# A minibinder on the surface of a flavin reductase-like protein

Let us begin with a proline. It sat in a helix of our target, a flavin reductase-like domain-containing protein from Mycobacteriales, with its nonpolar ring facing a helical minibinder of 68 residues. None of the binders was made or tested; their structures and binding effects were all predicted.

The target sequence: MTYKQPLPENRRIDDAGVDLLHADDPVSRTVQGEAIADAYRSAFRNHPGGVAVITADAGAGPAGLTATSVVSLSVDPPLIGFSLSSQSSAAPTIAVADSVMIHLIDPDSLEVAQRFATSGIDRFADASQWHTLPTGEPIVHGVRRWMRAQVVERTTAGTATVIIAQVMEMPANLHEIDARGDDPGALVYHDRGWFVLTDNSRLESRSA

The starting binder: MKEIFKLLKQGKLNEAIKVFKKLFKKEVEKFKKEHPEVTDPRELRKHHQKILRDMMKEFWKLVREARQ

Here is the predicted structure of the unmutated complex.
């Protein structure tokens, strides 16, 4: 029985193709390891994640993927971290690139997140939707919160690559963008689905 | 890849990646010289990305071996 066959292709990555750390990694052959691996995948499928699109060009053309693993590590210096599964076609490029773009996705840019989560397409086919920065990184249009970051450390963690990068450039007027009051809310990936958080989702704060 | 393995044994992952990138660029240049008939930029990109993917598999195999 070959349930690991790539038919349909979305069985190896969720239907949206979002890079879920370890979602499609090989299962341990021990009985205890197999049980933990199943529980691990289930737990993280149900853990809501913020959505980012990571792009890079290591000298062979642009590559990019949608991920939920981008985290803030430090303000001074401004560091972010993320992990790459070995299963994504974009991971080899991103893993060896000297610098990357991080696009923090909101609901206005849902199409971008879905495009970079779709397997089997050329995510860069429409040249009007992106361009190469003078520094060489591909930037995707239509995303208000982006960062250009230089890789400062890479390490292996099981079958994944963990990357730490220092933010070198962000939009100059980000505070003005945030203050406009037309914020579309927050995009969340959870249980293989896309969700939006708005003020209607806001729970009561604890009384001081 | 011998220089890469030596650097990995020394714990110098970032330096090993710099050497890896030089080797990748050499392989891309070699492919262009050996396949002048491939002129479509999209097709060239697919070939270069396959080269990168294959070399990356070998690189991370060496990472694992260097830890032993």
């Amino acid at each position: 029985m070959t349930y690991k066959q790539p038919l349909p292709e979305n069985r190896r990555i969720d239907d949206a193709g979002v890079d879920l750390l370890h979602a499609d990694d090989p299962v341990s052959r021990t009985v205890q390891g197999e049980a933990i691996a199943d529980a691990y995948r289930s737990a993280f499928r149900n853990h809501p994640g913020g959505v980012a699109v990571i792009t890079a060009d290591a000298g062979a053309g642009p590559a990019g993927l949608t991920a939920t693993s981008v985290v803030s590590l430090s303000v001074d210096p401004p560091l972010i971290g993320f992990s790459l599964s070995s299963q994504s076609s974009a991971a080899p490029t991103i893993a060896v690139a000297d610098s990357v773009m991080i696009h923090l996705i909101d609901p206005d840019s849902l199409e971008v997140a879905q495009r970079f989560a779709t397997s089997g397409i050329d995510r860069f086919a429409d040249a009007s939707q992106w361009h190469t920065l003078p520094t060489g990184e591909p930037i995707v249009h239509g995303v208000r919160r982006w960062m250009r970051a230089q890789v400062v450390e890479r390490t292996t963690a099981g079958t994944a690559t963990v990357i730490i990068a220092q933010v070198m450039e962000m939009p100059a007027n980000l505070h003005e963008i945030d203050a406009r009051g037309d914020d579309p809310g927050a995009l969340v990936y959870h249980d293989r689905g896309w969700f939006v958080l708005t003020d209607n989702s806001r729970l009561e704060s604890r009384s001081a | 890849m011998k220089e890469i393995f030596k650097l990995l044994k020394q714990g110098k992952l970032n330096e090993a990646i710099k050497v890896f990138k030089k080797l990748f660029k050499k392989e891309v240049e070699k492919f262009k010289k050996e396949h002048p008939e491939v002129t479509d930029p999209r097709e060239l990109r697919k070939h270069h990305q396959k080269i990168l993917r294959d070399m990356m598999k070998e690189f991370w195999k060496l990472v694992r071996e260097a830890r032993q």

That proline was Pro92, with Thr93 and Val96 nearby. Around them, the target offered loops bearing Ala60 and Asp122, and a strand bearing Arg154 and Thr156. The binder met this surface with helices 2 and 3. Each candidate was made by editing the current lead, the best binder up to that point, and was compared with it.

## The Asp122 loop and the proline's helix

The first candidate carried R45F, in helix 3, where Arg45 had packed against the target's Gly61 and formed a salt bridge with its Asp122. The sequence containing R45F was predicted to bind more loosely. No reliable bound arrangement emerged, but phenylalanine cannot pair with a carboxylate, so the missing charge was a plausible cause.

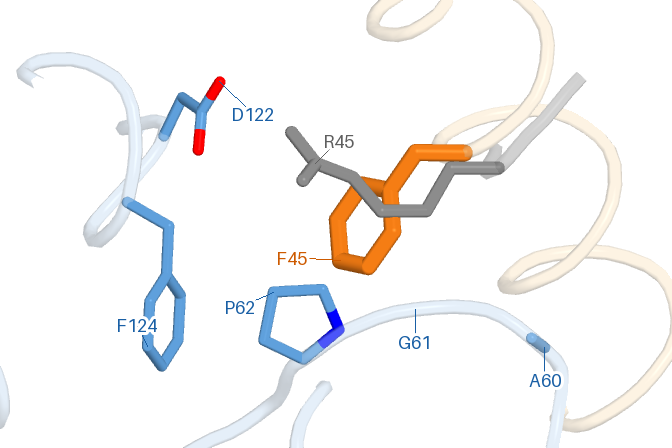
R45F near the target's Gly61, Asp122 and Phe124, with the old side chain in gray, the new one in orange and target residues in blue. Dashes in these pictures mark polar contacts in a single prediction; the text goes by what most predictions agree on, which may be fewer bonds.

Further along helix 3, R53A shortened an arginine that had rested on the target's Pro92. For predicted binding, the edit was beneficial, and this candidate became the current lead. Alanine only grazed the proline. Perhaps a long, charged side chain had cost more to hold beside that nonpolar ring than its contact repaid.

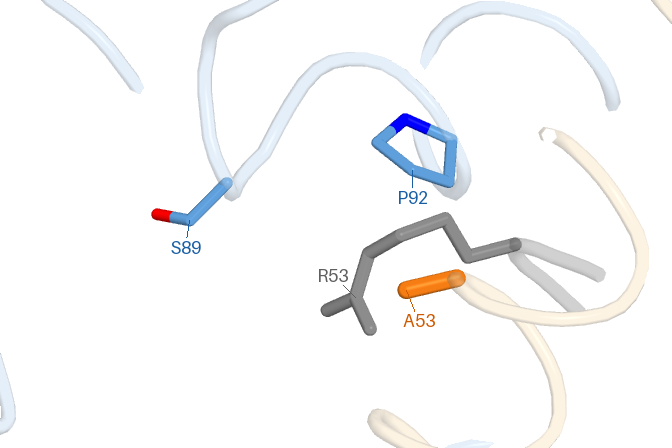
R53A beside the target's Ser89 and Pro92.

One turn on, M56R replaced a methionine lying against the target's Pro92 and Val96. The computed outcome was a large loss of binding. The binder could no longer be placed with confidence, probably because arginine brought a charge into a greasy patch with nothing to compensate for it.

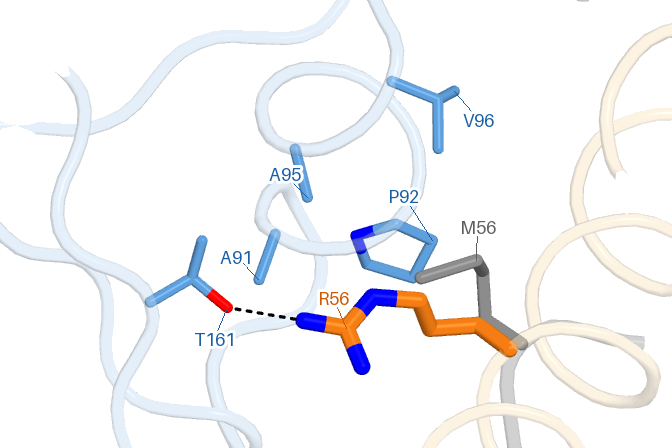
M56R among the target's Ala91, Pro92, Ala95 and Val96.

In helix 2, F20W enlarged the ring that leaned on the target's Val96. Incorporating it was predicted to reduce affinity. Tryptophan still met the same valine, so the contacts alone did not explain the loss; the larger ring may have fitted the space less comfortably.

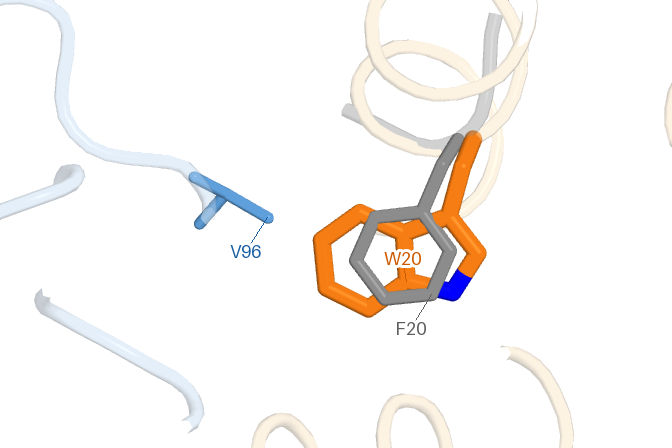
F20W next to the target's Val96.

## Around Arg154

L13M, also in helix 2, changed a leucine that had packed against the target's Arg154 and Thr155. This sequence was predicted to bind about as tightly as the current lead, and the edit was not kept. Methionine held on to Arg154 but not Thr155, suggesting that another sizeable nonpolar side chain could do much the same job.

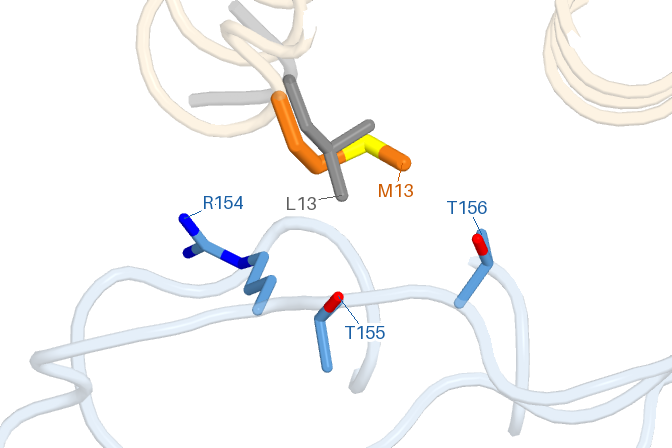
L13M alongside the target's Arg154, Thr155 and Thr156.

Next came N14F+H48Y. Asn14, in helix 2, had hydrogen-bonded to the target's Arg154, while His48, in helix 3, lay against its Ala60. For modelled binding, the pair was roughly neutral, and neither edit went forward. Phe14 spread over the target's Val152, Glu153 and Arg154, and Tyr48 stayed on Ala60. Elsewhere, the binder's Val63 took over from Trp60 against the target's Thr156, and the binder's Arg42 lost a salt bridge to Asp122. Gains and losses may have cancelled.

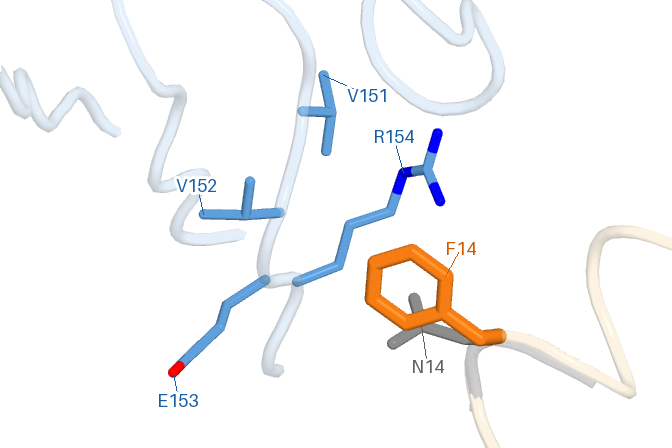
N14F beside the target's Val152, Glu153 and Arg154.

L13G+F20W removed the leucine side chain from the target's Arg154 and Thr155 and again enlarged the ring on its Val96. The predicted outcome was a large loss of binding, with no dependable complex to inspect. F20W alone had cost less, so glycine probably added to the damage, as it offers no side chain for packing and tends to loosen helices.

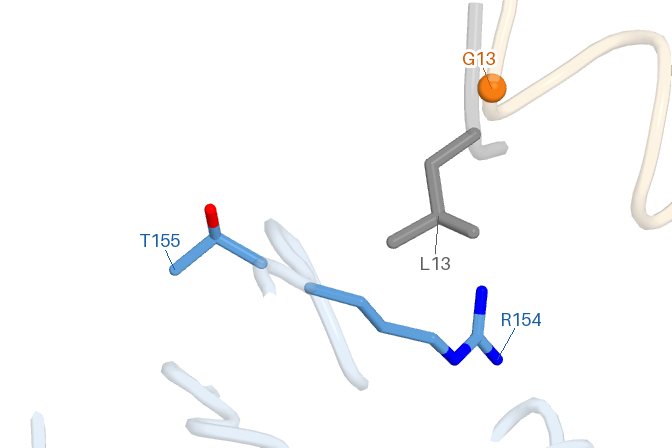
L13G, with the variant laid onto the earlier design's pose, near the target's Arg154 and Thr155.

## Between Pro92 and Thr156

In helix 3, L52S put serine where leucine had covered the target's Pro92 and Thr93. Incorporating it reduced the computed affinity sharply and left the binder's position uncertain. A small, polar side chain presumably could not fill the space that leucine had occupied.

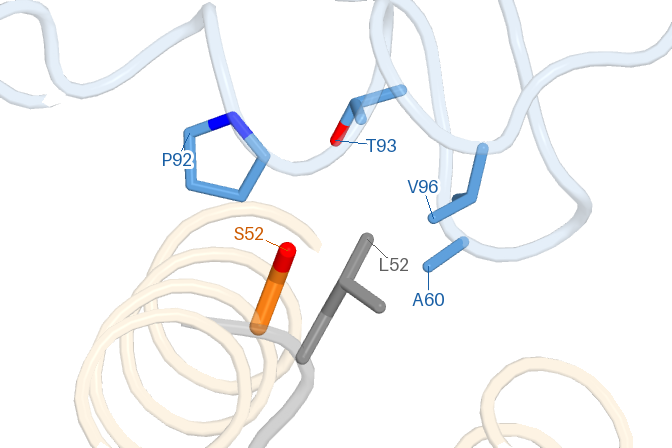
L52S among the target's Ala60, Pro92, Thr93 and Val96.

L23Y+V63E changed Leu23 in helix 2, which had no consistent contact with the target, and Val63 in helix 3, which just brushed the target's Thr156. The sequence containing both was predicted to bind more tightly and became the current lead. Glu63 packed against Thr156 and hydrogen-bonded to it, while the binder's Trp60 lost its contact there. Tyr23 found no lasting partner on the target. A carboxylate suits a threonine hydroxyl, making the new bond an attractive explanation, but neither edit was tried alone.

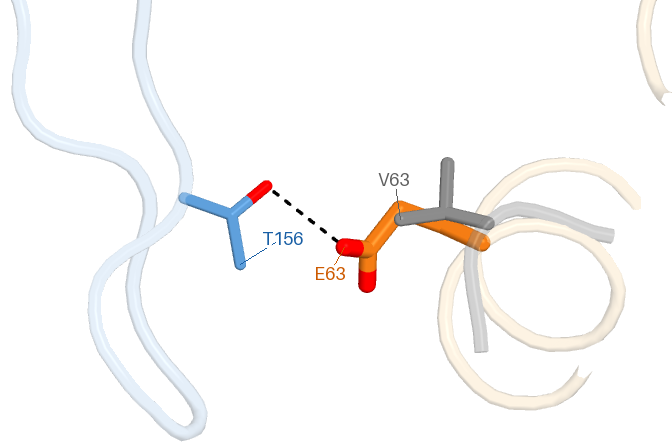
V63E next to the target's Thr156.

L52D exchanged the leucine on the target's Pro92 and Thr93 for aspartate. For predicted binding, this was strongly detrimental. No trustworthy placement was found. Aspartate branches much as leucine does, but burying its charge would likely have meant shedding water for little return.

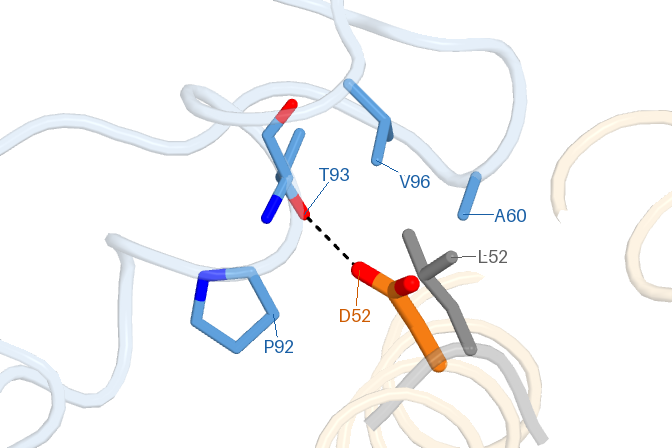
L52D with the target's Ala60, Pro92, Thr93 and Val96.

Back in helix 2, L13T replaced the leucine against the target's Arg154 and Thr155. The modelled outcome was a large loss of binding. Threonine scarcely reached Arg154. Taken with the methionine and glycine candidates, this suggested that position 13 needed nonpolar reach, and perhaps a residue more at home in a helix.

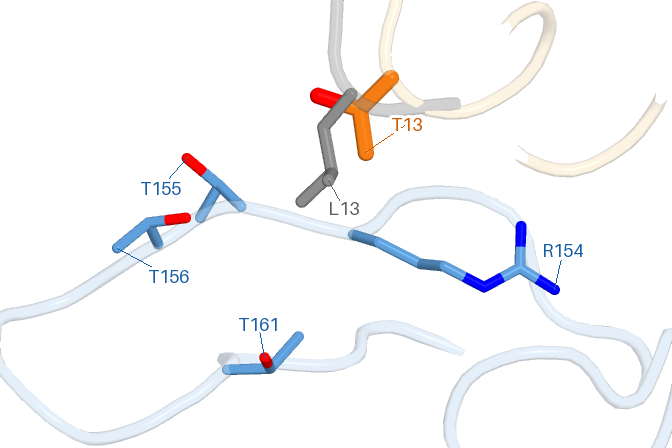
L13T near the target's Arg154, Thr155 and Thr156.

## The loops and the periphery

F24L trimmed a helix 2 phenylalanine that had rested on the target's Ala60. Incorporating it was predicted to boost affinity, and this candidate became the current lead. Leu24 itself only skimmed the target's Ala58, but other contacts shifted. The binder's Leu52 now reached Ala60, and its Arg42 met the target's Ala125. Its Gln49 traded packing on Ala60 for a hydrogen bond to the backbone of the target's Gly61. The smaller side chain may have let helix 3 settle against the loops.

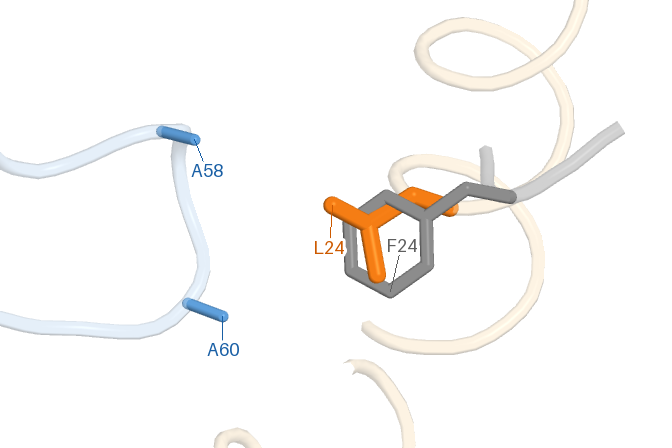
F24L beside the target's Ala58 and Ala60.

R42K changed the helix 3 arginine that touched the target's Ala125 and formed a salt bridge with its Asp122. The sequence was predicted to bind with essentially unchanged tightness, so the current lead stayed. Lysine kept the Ala125 contact without the salt bridge. That bridge apparently mattered little, possibly because the binder's Arg45 also paired with Asp122.

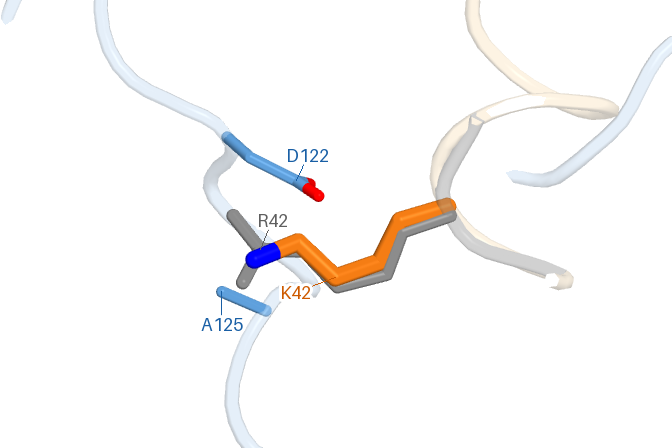
R42K near the target's Asp122 and Ala125.

Over in helix 1, Q10A replaced a glutamine with no persistent target contact. For computed binding, it was about neutral and was not retained. Alanine stayed clear of the target too, as one would expect of a position outside the interface.

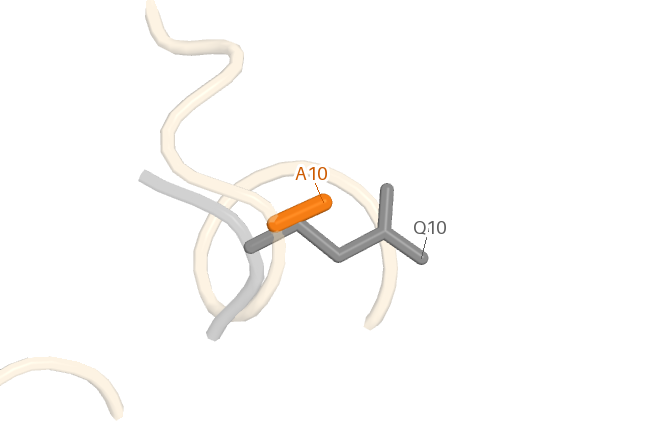
Q10A, with no target residue close enough to be drawn.

## From the strand to the proline

I17Y placed tyrosine in helix 2 where isoleucine had touched the target's Val96 and Arg154. The predicted outcome was no real change in binding, and isoleucine stayed. Tyrosine kept both partners and added the target's Ala95. Meanwhile, the binder's Glu63 gained packing against Thr156, but its Met56 lost Val96, so the ring may simply have traded one contact for another.

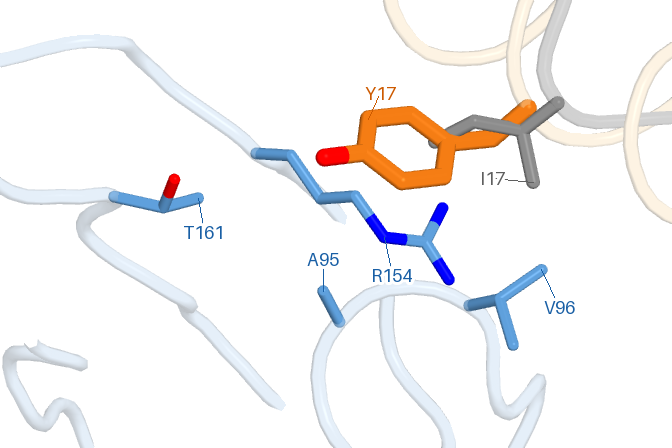
I17Y among the target's Ala95, Val96 and Arg154.

N14K replaced the helix 2 asparagine that hydrogen-bonded to the target's Arg154. Incorporating it raised the predicted affinity, and this candidate became the current lead. Lysine gave up that bond and made only glancing contact with the target's Val152, so the contacts did not explain the gain.

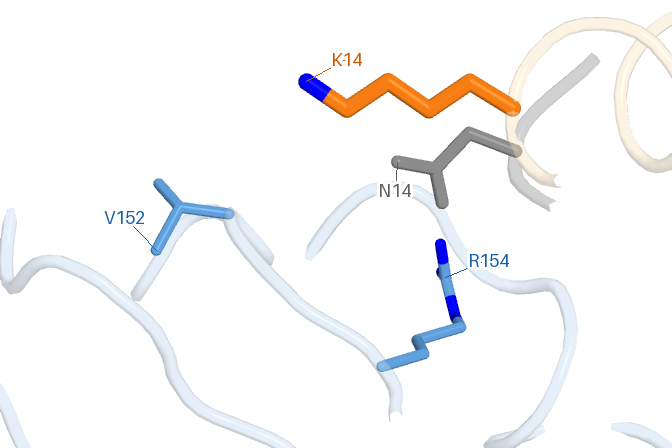
N14K beside the target's Val152 and Arg154.

L52K changed the helix 3 leucine that by now lay against the target's Ala60 as well as Pro92 and Thr93. The sequence containing it was predicted to bind far more loosely, and no convincing complex emerged. Lysine thus fared like serine and aspartate, suggesting that this spot required nonpolar bulk and suited neither sign of charge.

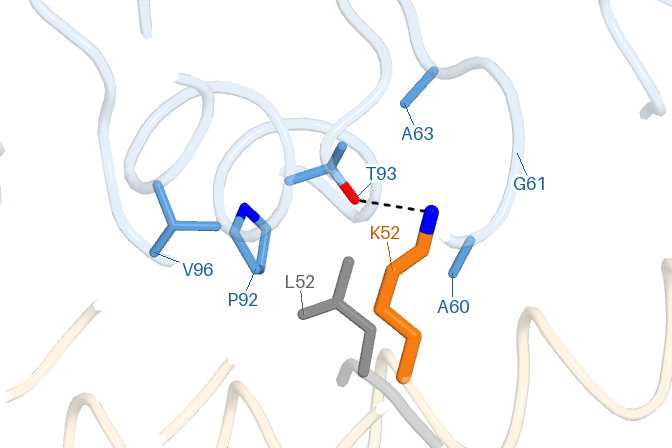
L52K surrounded by the target's Ala60, Pro92, Thr93 and Val96.

## The whole interface

The best design of the series carried N14K+L23Y+F24L+R53A+V63E. Its predicted binding was far better than that of the starting binder, and its interface was modelled with confidence.

Its sequence: MKEIFKLLKQGKLKEAIKVFKKYLKKEVEKFKKEHPEVTDPRELRKHHQKILADMMKEFWKLEREARQ

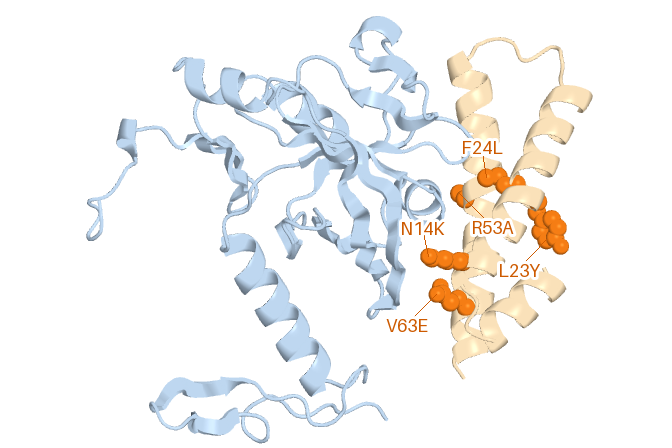
The whole final complex, with the target in pale blue, the binder in pale orange and the side chains that differ from the start as orange spheres.

So what did this target want? Above all, the predictions favored a nonpolar core, with the binder's Leu52 and Met56 covering the target's Pro92 and its neighbors. The binder's Trp60, never edited, also lay on that proline. In helix 2, they favored leucine or methionine at position 13 against the target's Arg154, and phenylalanine at 20 against its Val96, while position 17 accepted isoleucine or tyrosine.

At the loops, they favored the binder's Arg45 paired with the target's Asp122, and leucine over phenylalanine at 24. The unedited Gln49 supplied hydrogen bonds to the target's Thr93 and to its backbone from Ala60 to Pro62. At the binder's margins, Ala53 and Lys14 were preferred, as were Tyr23 and Glu63 taken together, and position 42 took arginine or lysine.

What the predictions argued against was a polar or charged residue at binder position 52, arginine at 56, a short side chain at 13, a larger ring at 20, and exchanging the charge at 45 for phenylalanine.